Mutating a nanobody against NapD: notes on side chains at the interface

The target is the chaperone NapD from Gammaproteobacteria, and the binder is a nanobody.

Target sequence: MNLSGILVVVPPARVEDATRALNVLPGVEVHHVEPATGRIVVVQEAETVEGEVAALCRIKALPGVMLAEMVYHVFDETPPERDAIPAEMAES

Starting nanobody, the first parent sequence: EVQLVESGGGLVQAGGSLRLFCAASGFTISNQVLAWLRQAPGKRREWVALIFSDGLANYADSVKDRFTISRDNAKNTVSLQMNSLKPEDTAIYFCARGSIYTPALWGQGTQVTVSS

A model of the two together, with the target as the first chain:
């Protein structure tokens, strides 16, 4: 499971339509909107890197999008226990 | 109450055409973004097309040049004209309204089946 934080920039006049469009895309959720500057932050989820890239391209293609840039990327936590569990425990 | 209702689905042969309709009630669509999405059995829901409040439309690559989304603000409806249908277009098709502060509103869906 891959999660991406994407900054989307549109003209301020397009912010409402762009936000509404982003909120209808599967795996995309709008987390922050700055109407005066046309900046929108979304989180996008995909099963694969290819799906992540396709979703970014789809966002870039929306009418009025001047910029769509991945600003962070996260995937499902791995089982390795951060808290220094002995290696034989990195078990199952 | 606020809802979207899809209609126009059915069985059609490959290469054929079908037109879906989405009727909105409880709100006016004139300043809304509307979309069509679809979900095939065992697949995740995928975006098909959307239309901005001013009529600008955007399409998934898989349906571009074959599907056309339209809005009729006077009738409070959105439609999807589907031409050159392929078996891989078989899915439940959903109409959706985007939102700024709340989750998108979804319809119940209409089945489209394209036989070879």
């Amino acid at each position: 499971m891959n999660l991406s934080g994407i900054l989307v920039v549109v003209p301020p006049a397009r912010v409402e339509d762009a936000t509404r469009a982003l909120n209808v895309l599967p795996g995309v959720e709008v987390h922050h909107v700055e109407p005066a500057t046309g900046r929108i932050v979304v989180v996008q989820e995909a099963e694969t890197v290819e799906g992540e890239v396709a979703a970014l391209c789809r966002i870039k293609a929306l009418p009025g999008v001047m910029l769509a840039e991945m600003v962070y990327h996260v995937f499902d936590e791995t089982p390795p226990e951060r808290d220094a569990i002995p290696a034989e425990m990195a078990e199952s | 109450e606020v809802q979207l209702v899809e209609s126009g689905g059915g069985l059609v042969q490959a290469g054929g055409s079908l037109r879906l309709f989405c009727a909105a009630s409880g709100f006016t669509i004139s300043n809304q973004v509307l979309a069509w999405l679809r979900q095939a059995p065992g697949k995740r829901r995928e975006w098909v097309a959307l239309i901005f409040s001013d009529g600008l439309a955007n399409y998934a690559d898989s349906v571009k040049d074959r599907f056309t989304i339209s809005r009729d603000n006077a009738k409070n409806t959105v439609s999807l004209q589907m031409n050159s249908l392929k078996p891989e277009d078989t899915a439940i098709y959903f109409c959706a309204r985007g939102s700024i502060y709340t989750p998108a509103l979804w319809g119940q869906g209409t089945q489209v089946t394209v036989s070879s």

Residues are numbered sequentially along each chain as shown. Structures and outcomes alike are computed, not measured: each binding effect is a prediction made by scoring a modelled interface.

The first mutant, L56R/S99Y, is predicted to bind much more weakly than the parent sequence, which is kept. In the parent, L56 in CDR2 rests against the target's P63, and S99 in CDR3 uses its backbone to hydrogen-bond the target's N23. With both mutations, the model no longer settles on a reliable placement, so there are no new contacts to read. Arginine probably suits the nonpolar P63 less well than leucine does, but the pair cannot be separated.

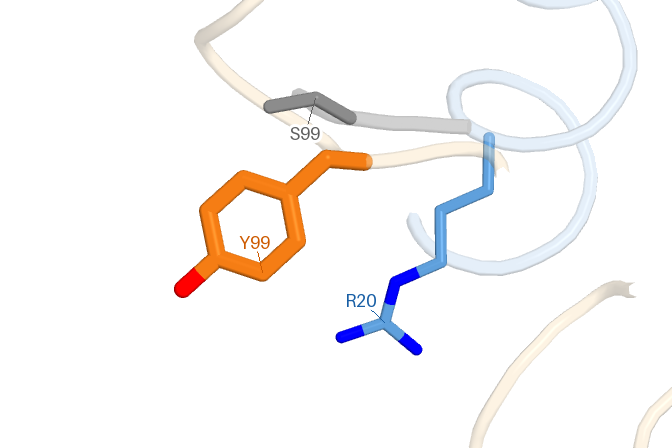
S99Y in close-up, with the old side chain in gray, the new one in orange and the target's R20 in blue. Throughout, dashed lines are the polar contacts of just the one model drawn; the discussion ignores those that don't recur across predictions.

Next comes A104P, in CDR3. This mutant is predicted to bind more tightly, and it becomes the parent sequence. A104 lies against the target's V24, and P104 does the same. The contact is unchanged in kind, so the gain probably comes from proline's larger nonpolar surface, or from the stiffness its ring gives the loop.

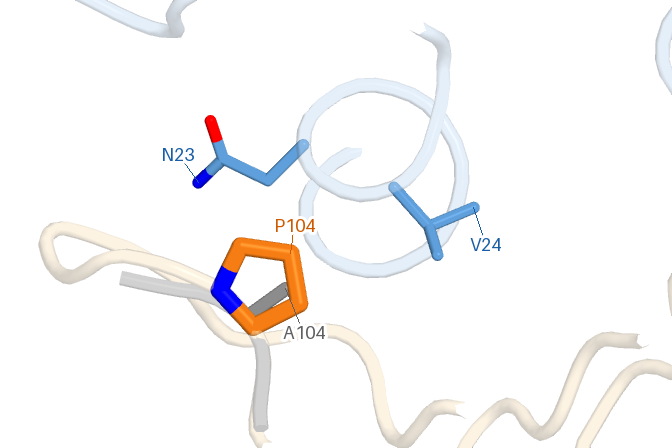
A104P in close-up, with the target's N23 and V24.

F52E changes the middle of CDR2, and the prediction is much weaker binding; the mutation is dropped. F52 nestles among the target's R14, D17, A21 and P63. E52 forms a salt bridge with R14, but it loses A21 and brings its negative charge close to that of D17. One new salt bridge apparently doesn't repay the lost aromatic contact and the added repulsion.

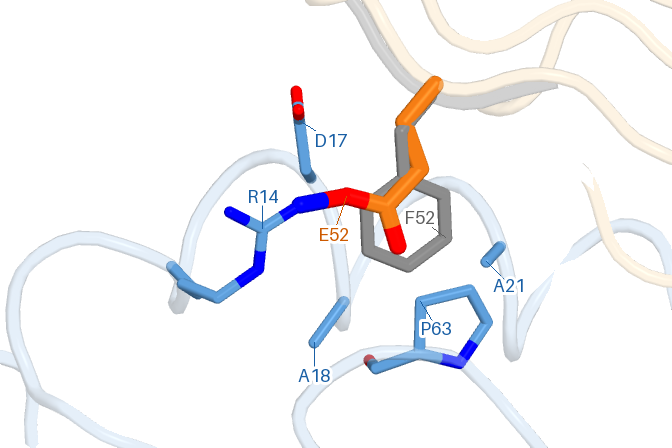
F52E in close-up, with the target's R14, D17, A18, A21 and P63.

The mutant S99E/T102S, with both mutations in CDR3, is predicted to bind more tightly and is the new parent sequence. E99 keeps the backbone hydrogen bond to the target's N23, while residue 102 stays at the edge of contact with N23 before and after. Nearby, the backbone of G98 gains a hydrogen bond to the target's R20, though N58 loses its contact with P63. A negative charge at 99 may suit the neighborhood of positive R20, but no salt bridge is modelled, and the two mutations are not tested apart.

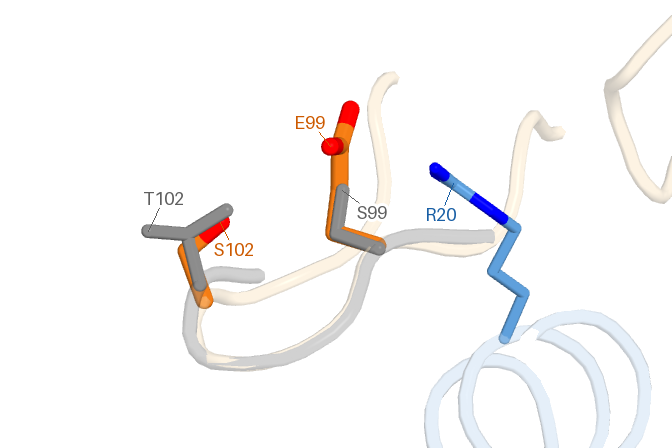
S99E/T102S in close-up, with the target's R20.

L56S, in CDR2, is predicted to bind more weakly, so the parent sequence stands. L56 covers the target's P63; S56 only grazes it. N58 picks up a contact with P63, but L50 loses L62 and F52 loses R14. Serine is small and polar, which probably makes it a poor replacement for a greasy side chain against proline.

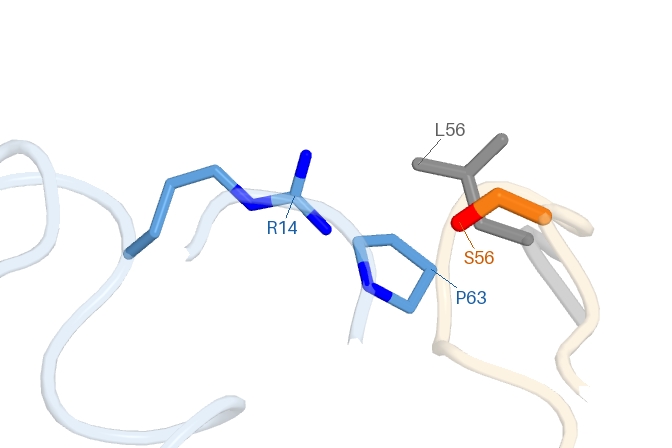
L56S in close-up, with the target's R14 and P63.

For N31D in CDR1, predicted binding is about the same, and the parent sequence is kept. N31 sits at the margin of the interface, just within reach of the target's D17 and R20, and D31 sits there too. The new charge has an unlike neighbor and a like one, neither in close contact, which may be why little changes.

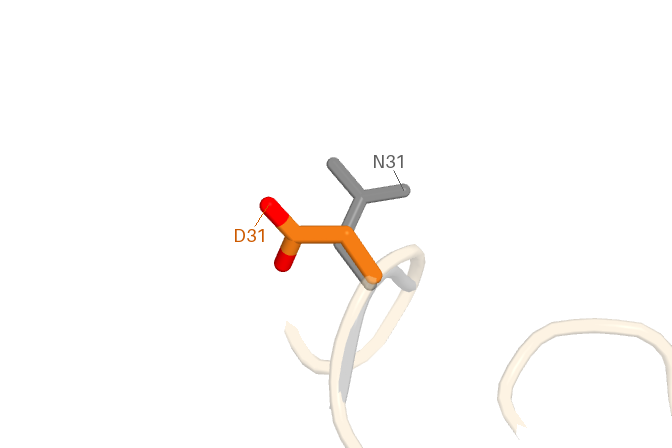
N31D in close-up, where no target residue is close enough to be drawn.

The mutant E99S/P104A puts the starting residues back at two CDR3 positions. It is predicted to bind more weakly, and the parent sequence stays. S99 keeps the backbone hydrogen bond to the target's N23, and A104 still touches V24. The losses are elsewhere: L50 leaves A21, and the backbone hydrogen bonds from G98 to R20 and from I100 to N23 disappear. The result agrees with the earlier gains at these positions, without showing how much each residue contributes.

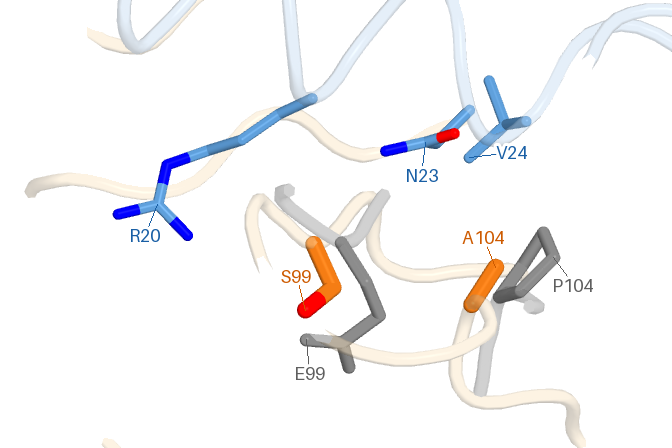
E99S/P104A in close-up, with the target's R20, N23 and V24.

S102H, also in CDR3, leaves predicted binding about the same and is not carried forward. Both S102 and H102 make only marginal contact with the target's N23. A side chain at the rim of the interface has little to gain or lose, so even a much larger ring is tolerated here.

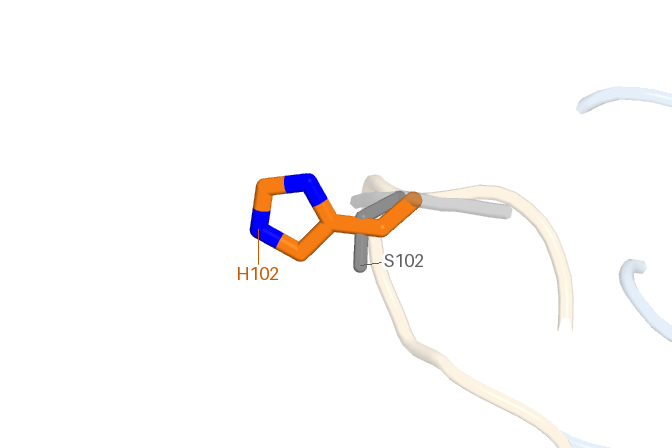
S102H in close-up, where no target residue is close enough to be drawn.

I100V/P104W is another CDR3 pair, and its predicted binding is much weaker; the parent sequence remains. I100 contacts the target's E16, T19 and R20 and hydrogen-bonds N23 through its backbone, while P104 lies on V24. The mutant has no reliable modelled placement. Tryptophan is far bulkier than proline and may not fit against V24, but the smaller V100 could also contribute.

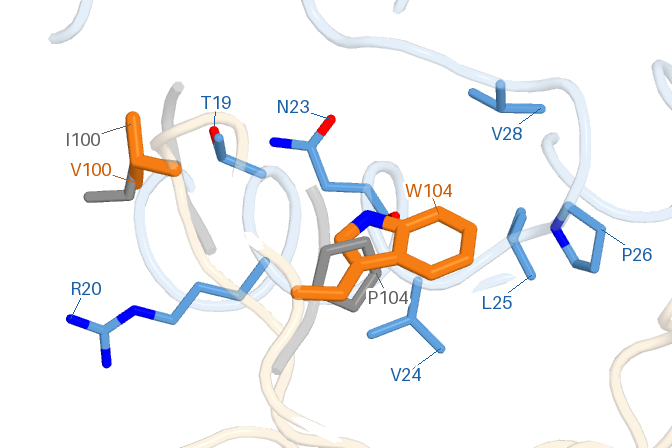
I100V/P104W in close-up, with the target's T19, R20, N23, V24, L25, P26 and V28.

Q32D/I100L joins a CDR1 mutation to a CDR3 one. The mutant is predicted to bind about as tightly as the parent sequence, which is retained. Q32 hydrogen-bonds the target's R20, and D32 replaces that with a salt bridge. L100 keeps every contact of I100, as might be expected of two nonpolar side chains of equal size. The new salt bridge brings no visible net gain, though one mutation could be masking the other.

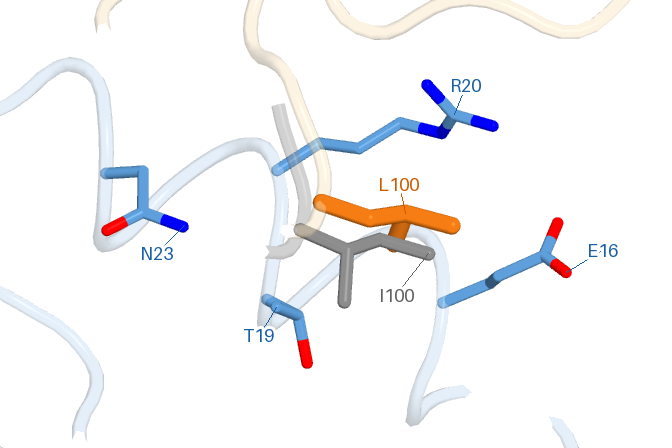
I100L in close-up, with the target's E16, T19, R20 and N23.

F52Y returns to the middle of CDR2. It is predicted to bind more tightly and becomes the parent sequence. Y52 keeps all of F52's contacts, with the target's R14, D17, A21 and P63, and its side chain adds a hydrogen bond to the backbone of P63. N58 also regains contact with P63. The likely lesson is that tyrosine keeps the aromatic ring and adds a useful polar group.

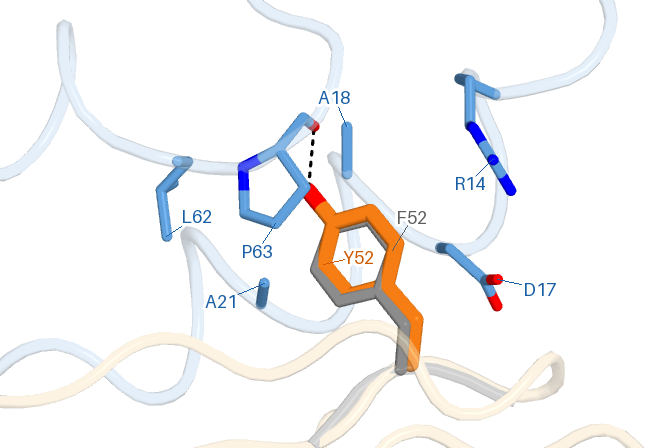
F52Y in close-up, with the target's R14, D17, A18, A21, L62 and P63.

With A35V, in CDR1, the mutant is predicted to bind more weakly, and the mutation is dropped. A35 and V35 both touch the target's V24. Around them, L37 gains V24 and I100 gains E16, but L50 and Y52 both lose A21. The larger valine may push the neighboring CDR2 contacts out of place.

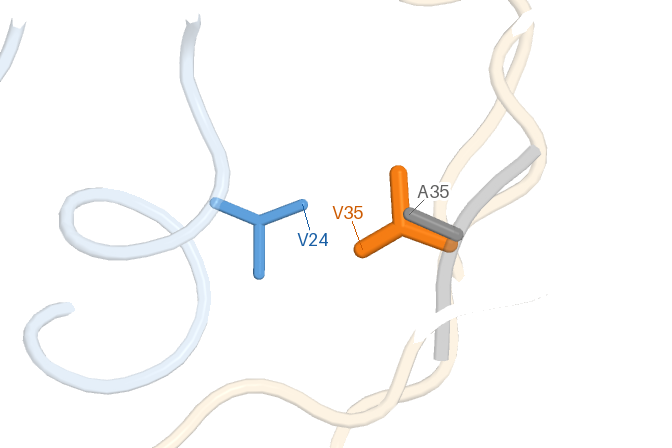
A35V in close-up, with the target's V24.

Y101H, in CDR3, is predicted to bind about as tightly, and the parent sequence is kept. Y101 touches the target's V30 and V33, and its side chain hydrogen-bonds the backbone of V33. H101 loses all of this and only skims N23. The contacts alone would suggest a loss, so they don't explain this result.

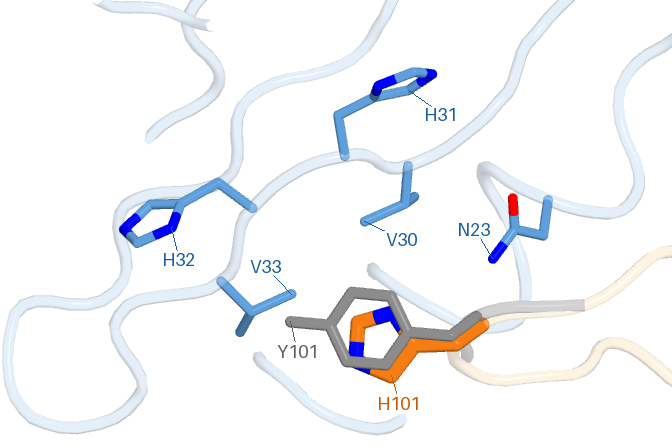
Y101H in close-up, with the target's N23, V30, H31, H32 and V33.

Y52N/S53E changes two neighbors in CDR2, and predicted binding is much weaker; neither mutation is kept. Y52 gives up R14, A21 and P63 on the target, and N52 is left with D17 alone. S53 hydrogen-bonds D17 through both backbone and side chain, whereas E53 sets a negative charge beside it. Loss of the aromatic ring and repulsion from D17 both plausibly hurt, in unknown shares.

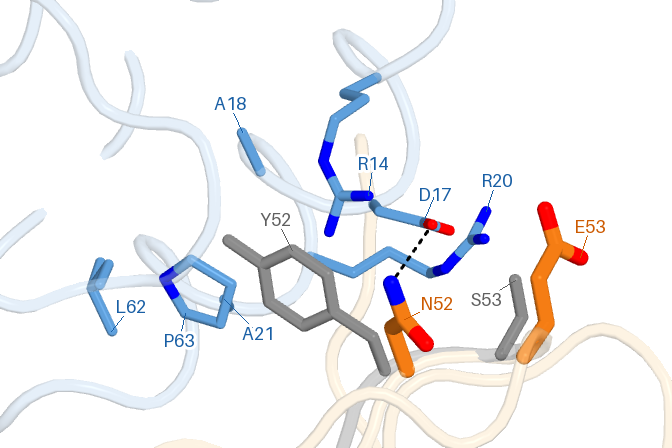
Y52N/S53E in close-up, with the target's R14, D17, A18, R20, A21, L62 and P63.

Y101F, back in CDR3, also has about the same predicted binding, and the parent sequence stays. F101 keeps contact with the target's V33 but loses V30 and the hydrogen bond to V33's backbone. Together with Y101H, this suggests that the tyrosine's contacts add little to the prediction.

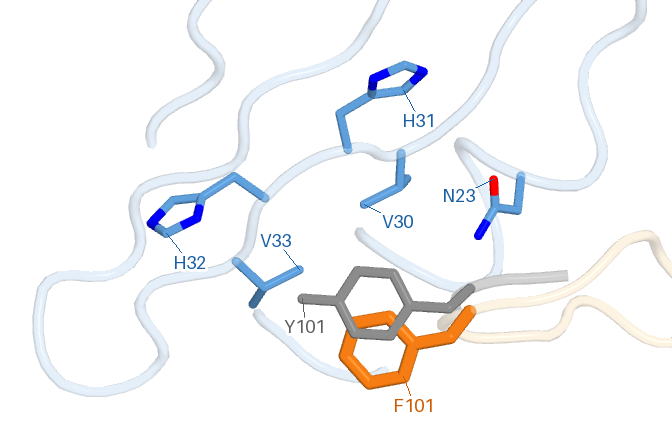
Y101F in close-up, with the target's N23, V30, H31, H32 and V33.

L56E/G98Q pairs CDR2 with CDR3, and the mutant is predicted to bind much more weakly; the parent sequence stands. E56 still touches the target's P63 and adds a salt bridge with R14. Q98 touches N23 and V24, but the backbone hydrogen bond from G98 to R20 is gone. E99 trades its backbone hydrogen bond to N23 for a salt bridge with R20, and Q32 loses its bond to R20. Glycine has no side chain, so glutamine's bulk may be displacing the loop, though L56E may share the blame.

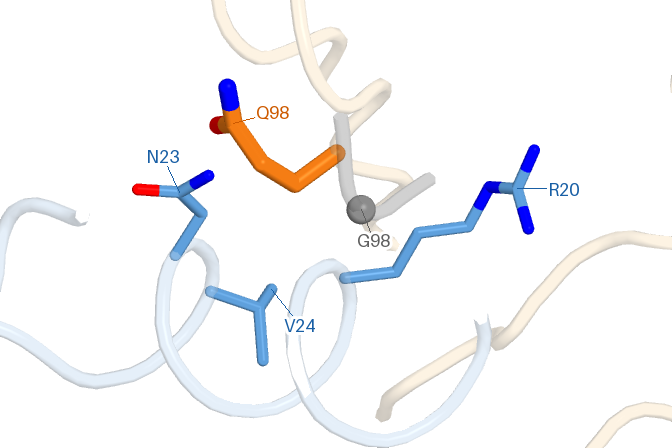
G98Q in close-up, with the target's R20, N23 and V24.

V33D/I100M combines CDR1 and CDR3. Its predicted binding is much weaker, and the parent sequence is kept. V33 lies against the target's D17, R20 and A21, and I100 against T19 and R20. The mutant has no reliable modelled placement. A negative charge in place of nonpolar V33, close to D17, is a plausible cause, but I100M is not tested alone.

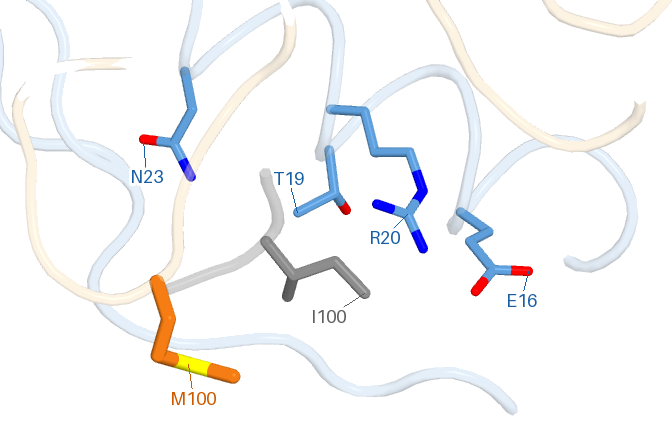
I100M in close-up, laid onto the earlier design's pose, with the target's E16, T19, R20 and N23.

The best design overall is therefore the parent sequence carrying F52Y, S99E, T102S and A104P, predicted to bind much more tightly than the starting nanobody.

Final sequence: EVQLVESGGGLVQAGGSLRLFCAASGFTISNQVLAWLRQAPGKRREWVALIYSDGLANYADSVKDRFTISRDNAKNTVSLQMNSLKPEDTAIYFCARGEIYSPPLWGQGTQVTVSS

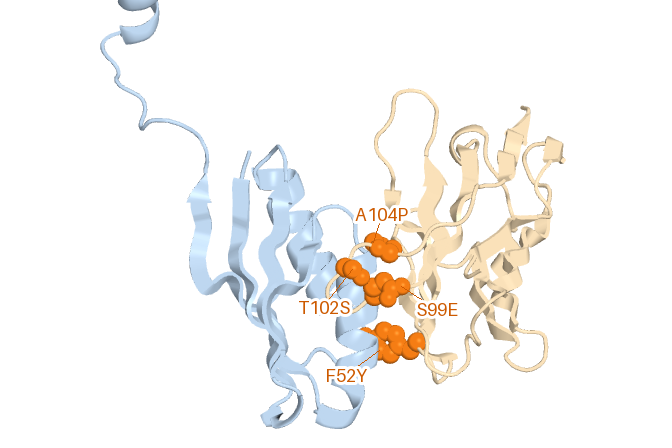
The whole final complex, with the target in pale blue, the binder in pale orange and the side chains that differ from the start as orange spheres.

What does this target want from a binder? The predictions favor an aromatic side chain at 52, best as tyrosine, among the target's R14, D17, A21 and P63. They favor leucine at 56 against P63, small alanine at 35 and compact proline at 104, both against V24. Glutamate at 99 is favored near R20, though it was gained together with T102S. At 100, isoleucine is a safe choice and leucine looks tolerated; valine and methionine appear only in failed pairs. Keeping V33, S53 and G98 is prudent, since their replacements also failed only in pairs. Positions 31, 101 and 102 tolerate the changes tried, so they offer freedom more than affinity. Above all, avoid placing new negative charge beside the target's D17, and don't expect a salt bridge with R14 to make up for lost nonpolar contact.